Designing a minibinder against Tram-like protein

Target, Tram-like protein: MNNFNDYLQKHKLFLQIFDLSKLTRKKNLICHTTQNHLIFQYTGKTRFLLKDALNLKELSEKILSSEEKILILHTNAPLCSKAKNYLINEGFLIL

Starting binder: NFGFFSKEEREKIRQILDRALAEILLGIARILRRHGEKLSREQLEKFLKELDIIEEEIYRYSSGDMADYLKGRVRRIKKLIFKLLEEKDQ

Predicted structure:
Amino acid sequence: MNNFNDYLQKHKLFLQIFDLSKLTRKKNLICHTTQNHLIFQYTGKTRFLLKDALNLKELSEKILSSEEKILILHTNAPLCSKAKNYLINEGFLIL
Amino acid sequence: NFGFFSKEEREKIRQILDRALAEILLGIARILRRHGEKLSREQLEKFLKELDIIEEEIYRYSSGDMADYLKGRVRRIKKLIFKLLEEKDQ
């Protein structure tokens, strides 16, 4: 455990919670921001599928609009290889 | 450059370099998104040269998912620069 906590500590990130309630009804997804990062944490235990990755990318675009940030997905759940490849190609760092 | 450091020291150095590269690429992307249409052809070509240097550093010093992420960022930023250069020819 885990590259995510290690990343936060070593980069000394000050996280601000971003309220997702107006953008999604999912309860197993937490979002934080910094000046340079947009961070999603999937807290569910079920496998993260390609459909979930497509939805996550769409959500990130709504939040960022035209702004650039380092996109991160953190999950301890199994991550489907198609979902992983999609997110990396779309600019997510998976921790 | 890393050969005389311990494995633990090499990993710390790699993480510092990966973060620096990610932040530099973020900065370039932000400049291009906010000011790209006003940049001259020469300025855009300078960014391409800088991206080539960064890409070489990624290949030399980064690995795994971080390297894949960084390479993807370079590719996408280059595509934006080529689009901006193409628009100047119109």

All structures and outcomes here are computed predictions, untested by experiment.

Step 1. The starting binder, our first template, receives p.Gln15His and p.Leu26Phe in helix 1. Gln15 hydrogen-bonds to target Lys10, while Leu26 nestles against target Asn36, Glu68, Lys69 and Ile70. The pair is predicted to diminish binding sharply. The variant cannot be placed reliably on the target; a ring may be too bulky at 26, though neither change is tested alone.

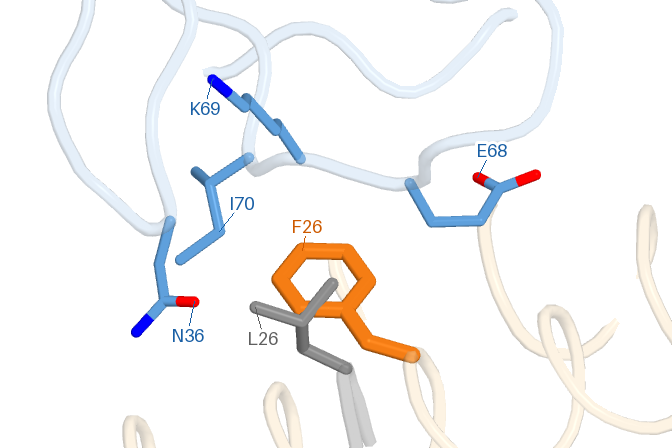
The p.Leu26Phe change beside Asn36, Glu68, Lys69 and Ile70, with the old side chain gray, the new one orange and target residues blue. Each close-up shows one of several predicted models, with close polar atoms joined by dashes; some don't hold up in repeat predictions, and the text doesn't count them.

Step 2. Next come p.Glu23Ala and p.Arg33Ala, also in helix 1. Glu23 has no lasting partner, whereas Arg33 hydrogen-bonds to the target's Ser66 backbone and forms a salt bridge with its Glu68. A much weaker binder is expected. Neither alanine holds the target and the binder shifts position, plausibly because Arg33 anchored it to this acidic loop.

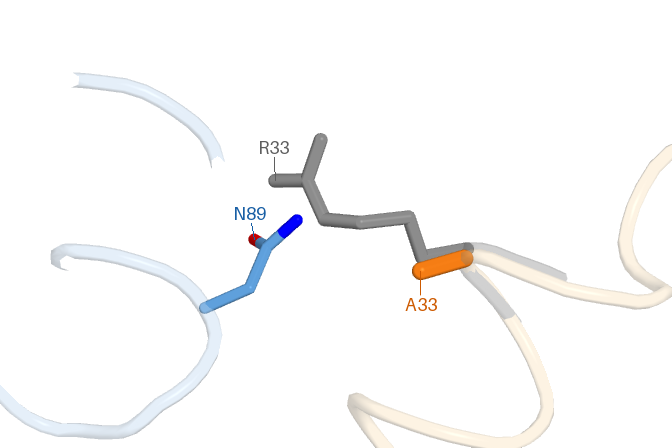
The p.Arg33Ala change and target Asn89, with the old binder overlaid on the new pose.

Step 3. This step combines p.Ala22Glu in helix 1 with p.Arg76Lys in helix 3. Ala22 grazes target Ile70; Arg76 hydrogen-bonds to the target's Asn89 backbone and rests against its Glu90. The changes are predicted to boost binding, and both enter the template. Glu22 reaches target Tyr7 with a hydrogen bond and lies against Ile70. Lys76 bonds to the Glu90 backbone, although it nears the target's positive Lys57. The added bonds may outweigh that repulsion and the salt bridge to target Glu68 that binder Arg73 gives up.

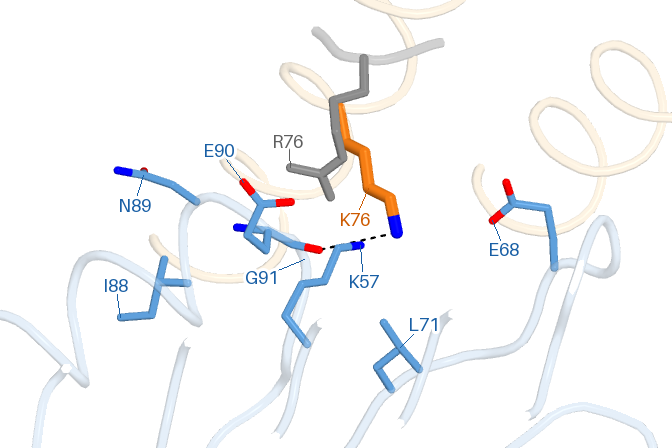
The p.Arg76Lys change among target residues including Lys57, Asn89 and Glu90.

Step 4. The new template takes p.Gln15Lys and p.Arg19Ile. Gln15 bonds to the target's Lys10, and Arg19 bonds to that residue's backbone while leaning on target His11. This variant is expected to be a weaker binder. Ile19 keeps the His11 contact, and Lys15 gains a salt bridge to target Asp6, but repulsion from Lys10 may cancel the benefit.

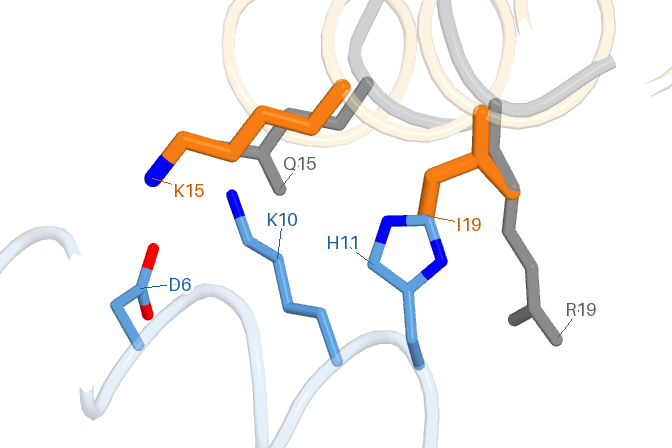
The p.Gln15Lys and p.Arg19Ile changes near target Asp6, Lys10 and His11.

Step 5. Two leucines arrive through p.Arg30Leu and p.Asp68Leu. Arg30, in helix 1, hydrogen-bonds to target Asn36 and the backbones of Gln35 and Glu68; Asp68, in helix 3, skims target Ile88. Binding is predicted to diminish greatly. Leu68 remains peripheral, and Leu30 merely rests against target Glu68. Its hydrocarbon side chain cannot donate hydrogen bonds, a likely source of the loss.

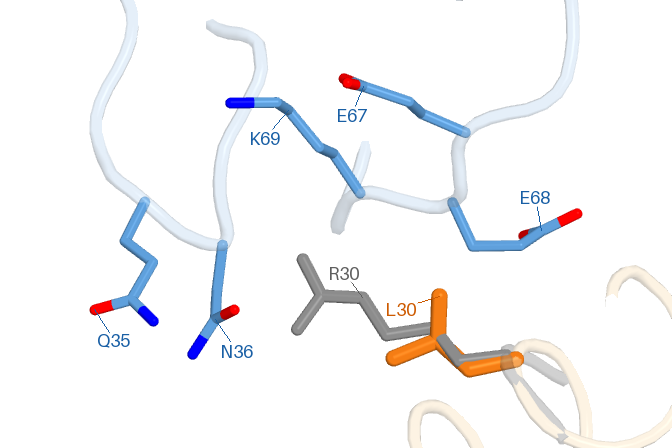
The p.Arg30Leu change facing target Gln35, Asn36, Glu67, Glu68 and Lys69.

Step 6. Helix 3 receives p.Tyr69Lys and p.Gly72Trp. Tyr69 covers target Gly91, Phe92 and Leu93, and Gly72 lies just within reach of target Ile88 and Asn89. The result is expected to be a far weaker binder. No dependable complex emerges. Lysine may suit the nonpolar patch poorly, or tryptophan may not fit where glycine sat.

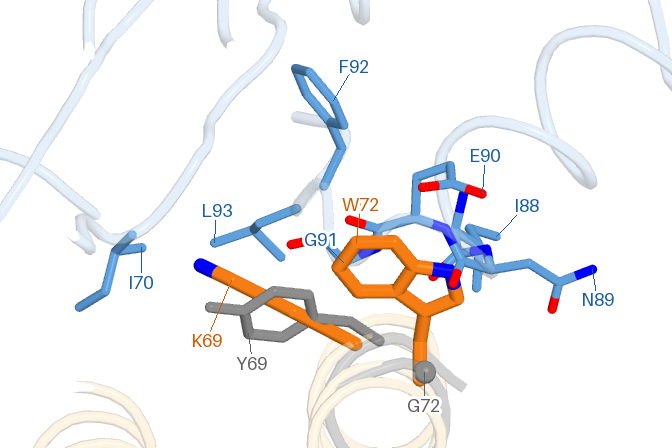
The p.Tyr69Lys and p.Gly72Trp changes overlaid on the earlier pose, near target Ile70 and Ile88 through Leu93.

Step 7. With p.Gln15Thr and p.Arg73Ile, the binder replaces a hydrogen-bond partner of target Lys10 and a side chain resting on target Gly91. A steep drop in binding is predicted. The binder's placement becomes uncertain, which these modest contacts do not explain. Both new residues branch near the backbone and might destabilize their helices.

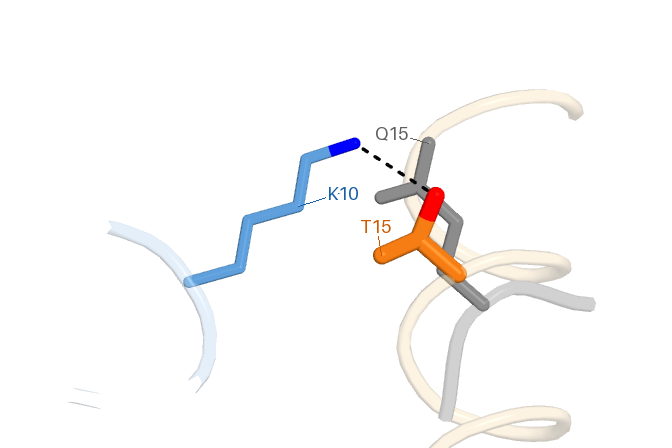
The p.Gln15Thr change beside target Lys10.

Step 8. The changes p.Leu26Ala and p.Ala29Ile redistribute bulk along helix 1. Both original residues touch target Glu68, and Leu26 also meets Asn36, Lys69 and Ile70. Together they are predicted to diminish binding severely. Without a trustworthy complex, the cause is open: Ala26 could leave a cavity, and Ile29 could crowd the target's loop.

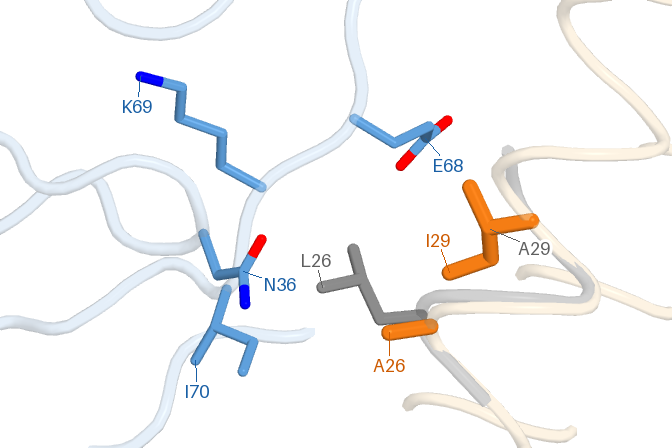
The p.Leu26Ala and p.Ala29Ile changes overlaid on the earlier pose, near target Asn36, Glu68, Lys69 and Ile70.

Step 9. Here p.Arg30Gln accompanies p.Arg33Ala. Arg30 bonds to target Gln35, Asn36 and Glu68, and Arg33 pairs with the charge of Glu68. The variant is expected to be a much weaker binder. Gln30 preserves the bonds to Asn36 and Glu68, but Ala33 hardly reaches the loop, and binder Leu26 loses touch with Glu68. Neutral residues seem poor substitutes for the arginines on this acidic surface.

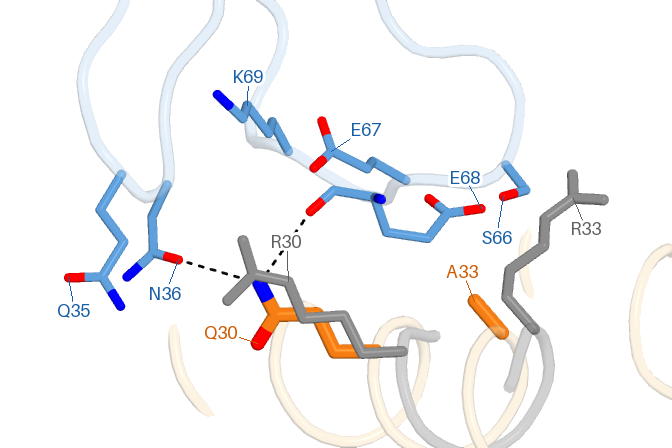
The p.Arg30Gln and p.Arg33Ala changes near target Gln35, Asn36 and Ser66 through Lys69.

Step 10. Helix 3 takes p.Asp68Ala and p.Gly72Ala. Both old residues brush target Ile88, and Gly72 also brushes Asn89. A stronger binder is expected, and this variant becomes the template. Ala68 stays marginal, but Ala72 settles against Asn89. Binder Asp65 gains contact with Ile88, while Arg73 leaves target Gly91. Alanine favors helices more than glycine or aspartate does, so a steadier helix may contribute alongside the closer fit.

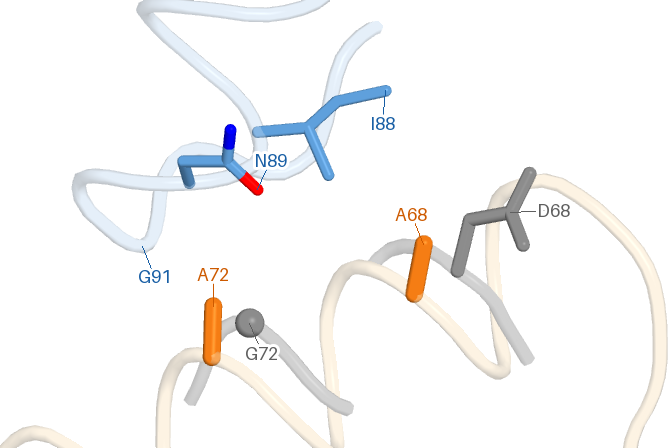
The p.Gly72Ala and p.Asp68Ala changes near target Ile88, Asn89 and Gly91.

Step 11. The changes p.Gln15Ser and p.Arg19Thr shorten the side chains that meet target Lys10 and His11, respectively. Predicted binding is about the same, so the template stays. Ser15 still hydrogen-bonds to Lys10 and Thr19 still touches His11, suggesting that small polar residues suffice here.

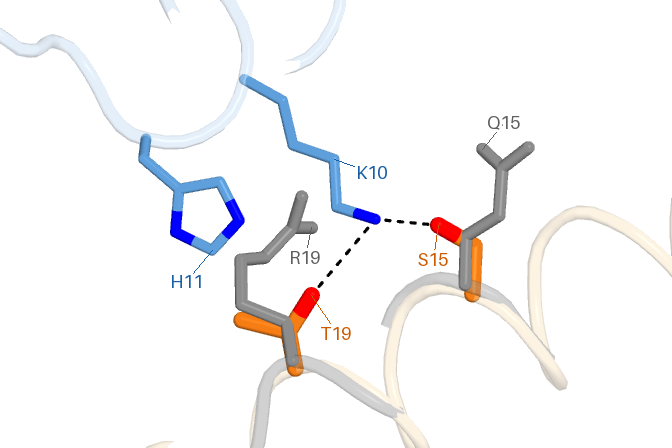
The p.Arg19Thr and p.Gln15Ser changes beside target Lys10 and His11.

Step 12. Now p.Gln15Ser is paired with p.Gly27Glu in helix 1. Gln15 bonds to target Lys10, and Gly27 has no regular partner. Little difference in binding is expected, and neither change is kept. Glu27 finds no partner either, and Ser15 now only grazes Lys10, so that hydrogen bond appears dispensable.

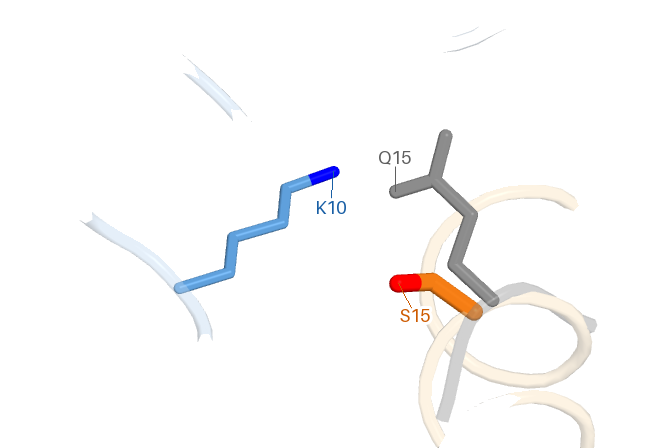
The p.Gln15Ser change beside target Lys10.

Step 13. Helix 1 receives p.Glu23Lys and p.Leu26Tyr. Glu23 makes no persistent contact, while Leu26 sits among target Asn36, Glu68, Lys69 and Ile70. These changes are predicted to diminish binding heavily. Lys23 remains unengaged. Tyr26 hydrogen-bonds to Asn36, but binder Arg30 loses its bonds to target Gln35, Asn36 and Glu68. The larger ring probably displaces that network, a loss that a restored salt bridge from binder Arg73 to Glu68 does not offset.

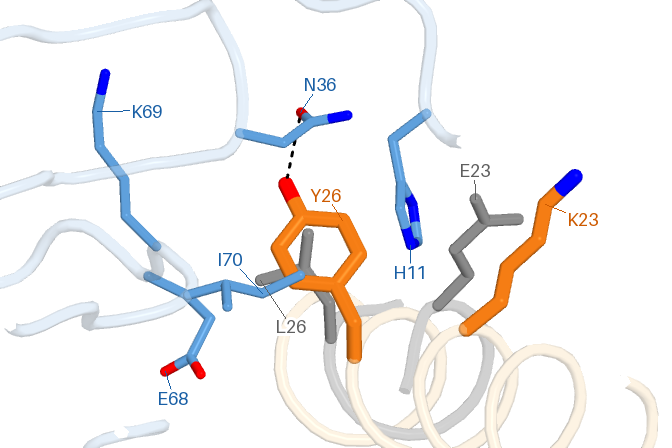
The p.Leu26Tyr and p.Glu23Lys changes near target His11, Asn36, Glu68, Lys69 and Ile70.

Step 14. This step joins p.Arg34Asn in helix 1 to p.Tyr69Ile. Arg34 forms a salt bridge with target Glu67, and Tyr69 spans target Gly91, Phe92 and Leu93. A far weaker binder is expected. Ile69 keeps those neighbors and adds target Ile88, but Asn34 loses the salt bridge and binder Met66 leaves Leu93. The missing charge, the missing flat ring or both may be responsible.

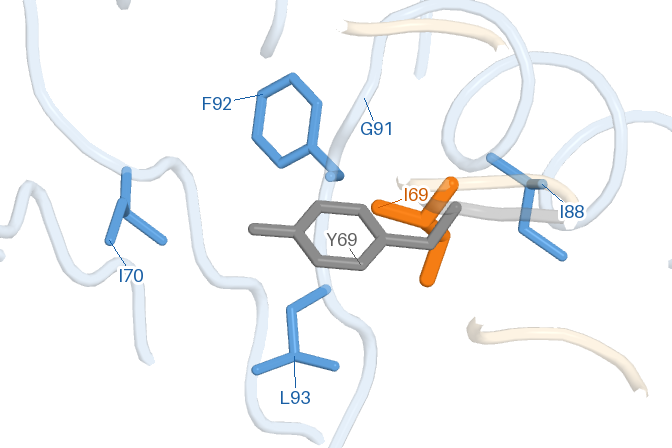
The p.Tyr69Ile change among target Ile70, Ile88, Gly91, Phe92 and Leu93.

Step 15. In helix 1, p.Asp18Asn alters a residue with no stable target partner, and p.Arg19Thr alters the neighbor of target His11. Binding is predicted to hold roughly steady, and the template is retained. Asn18 stays free and Thr19 maintains the His11 contact, again suggesting that position 19 needs no charge.

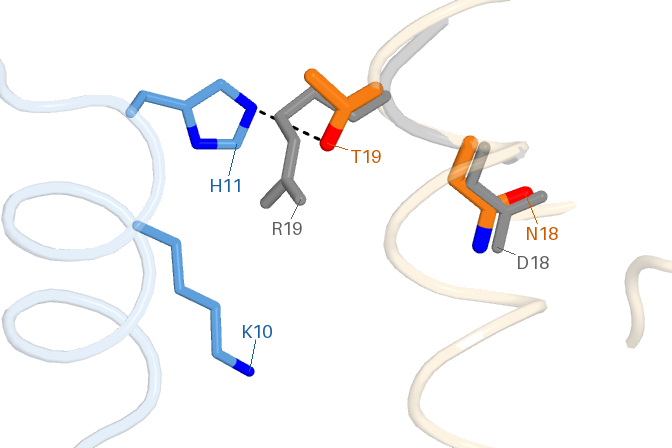
The p.Arg19Thr and p.Asp18Asn changes near target Lys10 and His11.

Step 16. Helix 3 receives p.Asp65Ser and p.Tyr69Phe. Asp65 forms a salt bridge with target Lys84 and touches Ile88; Tyr69 lies over target Gly91, Phe92 and Leu93. The pair is predicted to diminish binding and is set aside. Phe69 preserves the ring's contacts, but Ser65 only skims Leu93, and binder Lys76 loses its bond to target Glu90. The lost salt bridge is a plausible cause, although the missing tyrosine hydroxyl may also matter.

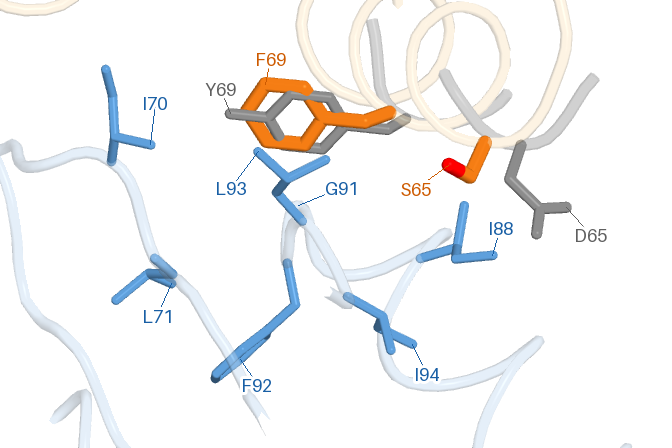
The p.Tyr69Phe and p.Asp65Ser changes near target residues including Ile88, Gly91, Phe92 and Leu93.

The best design is the template from step 10, carrying p.Ala22Glu, p.Asp68Ala, p.Gly72Ala and p.Arg76Lys. It is expected to be a much stronger binder than the starting design, and its interface is modelled with confidence.

Final binder: NFGFFSKEEREKIRQILDRALEEILLGIARILRRHGEKLSREQLEKFLKELDIIEEEIYRYSSGDMAAYLKARVRKIKKLIFKLLEEKDQ

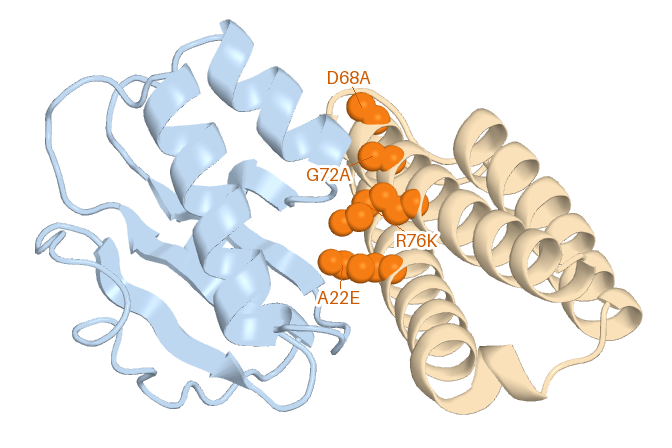
The final complex, with the target pale blue, the binder pale orange and side chains that differ from the start as orange spheres.

Because changes came in pairs, preferences at single positions are inferences. On binder helix 1, the predictions favor arginines at 30, 33 and 34 to engage the target's Glu67 and Glu68, with Arg30 also bonding to Gln35 and Asn36. They favor a medium aliphatic side chain, leucine, at 26, alanine at 29, and glutamate at 22 to reach target Tyr7. Positions 15 and 19 tolerate serine and threonine, respectively.

On helix 3, the predictions favor aspartate at 65 opposite target Lys84, Met66 and an aromatic Tyr69 over the patch from Gly91 to Leu93, and alanines at 68 and 72. Arg75 and Lys76 supply hydrogen bonds to the backbone of target Asn89 and Glu90. Choices to avoid include neutralizing the helix 1 arginines at 30, 33 and 34, resizing Leu26, placing a positive charge at 15 beside target Lys10, and introducing lysine at 69 together with a bulky residue at 72.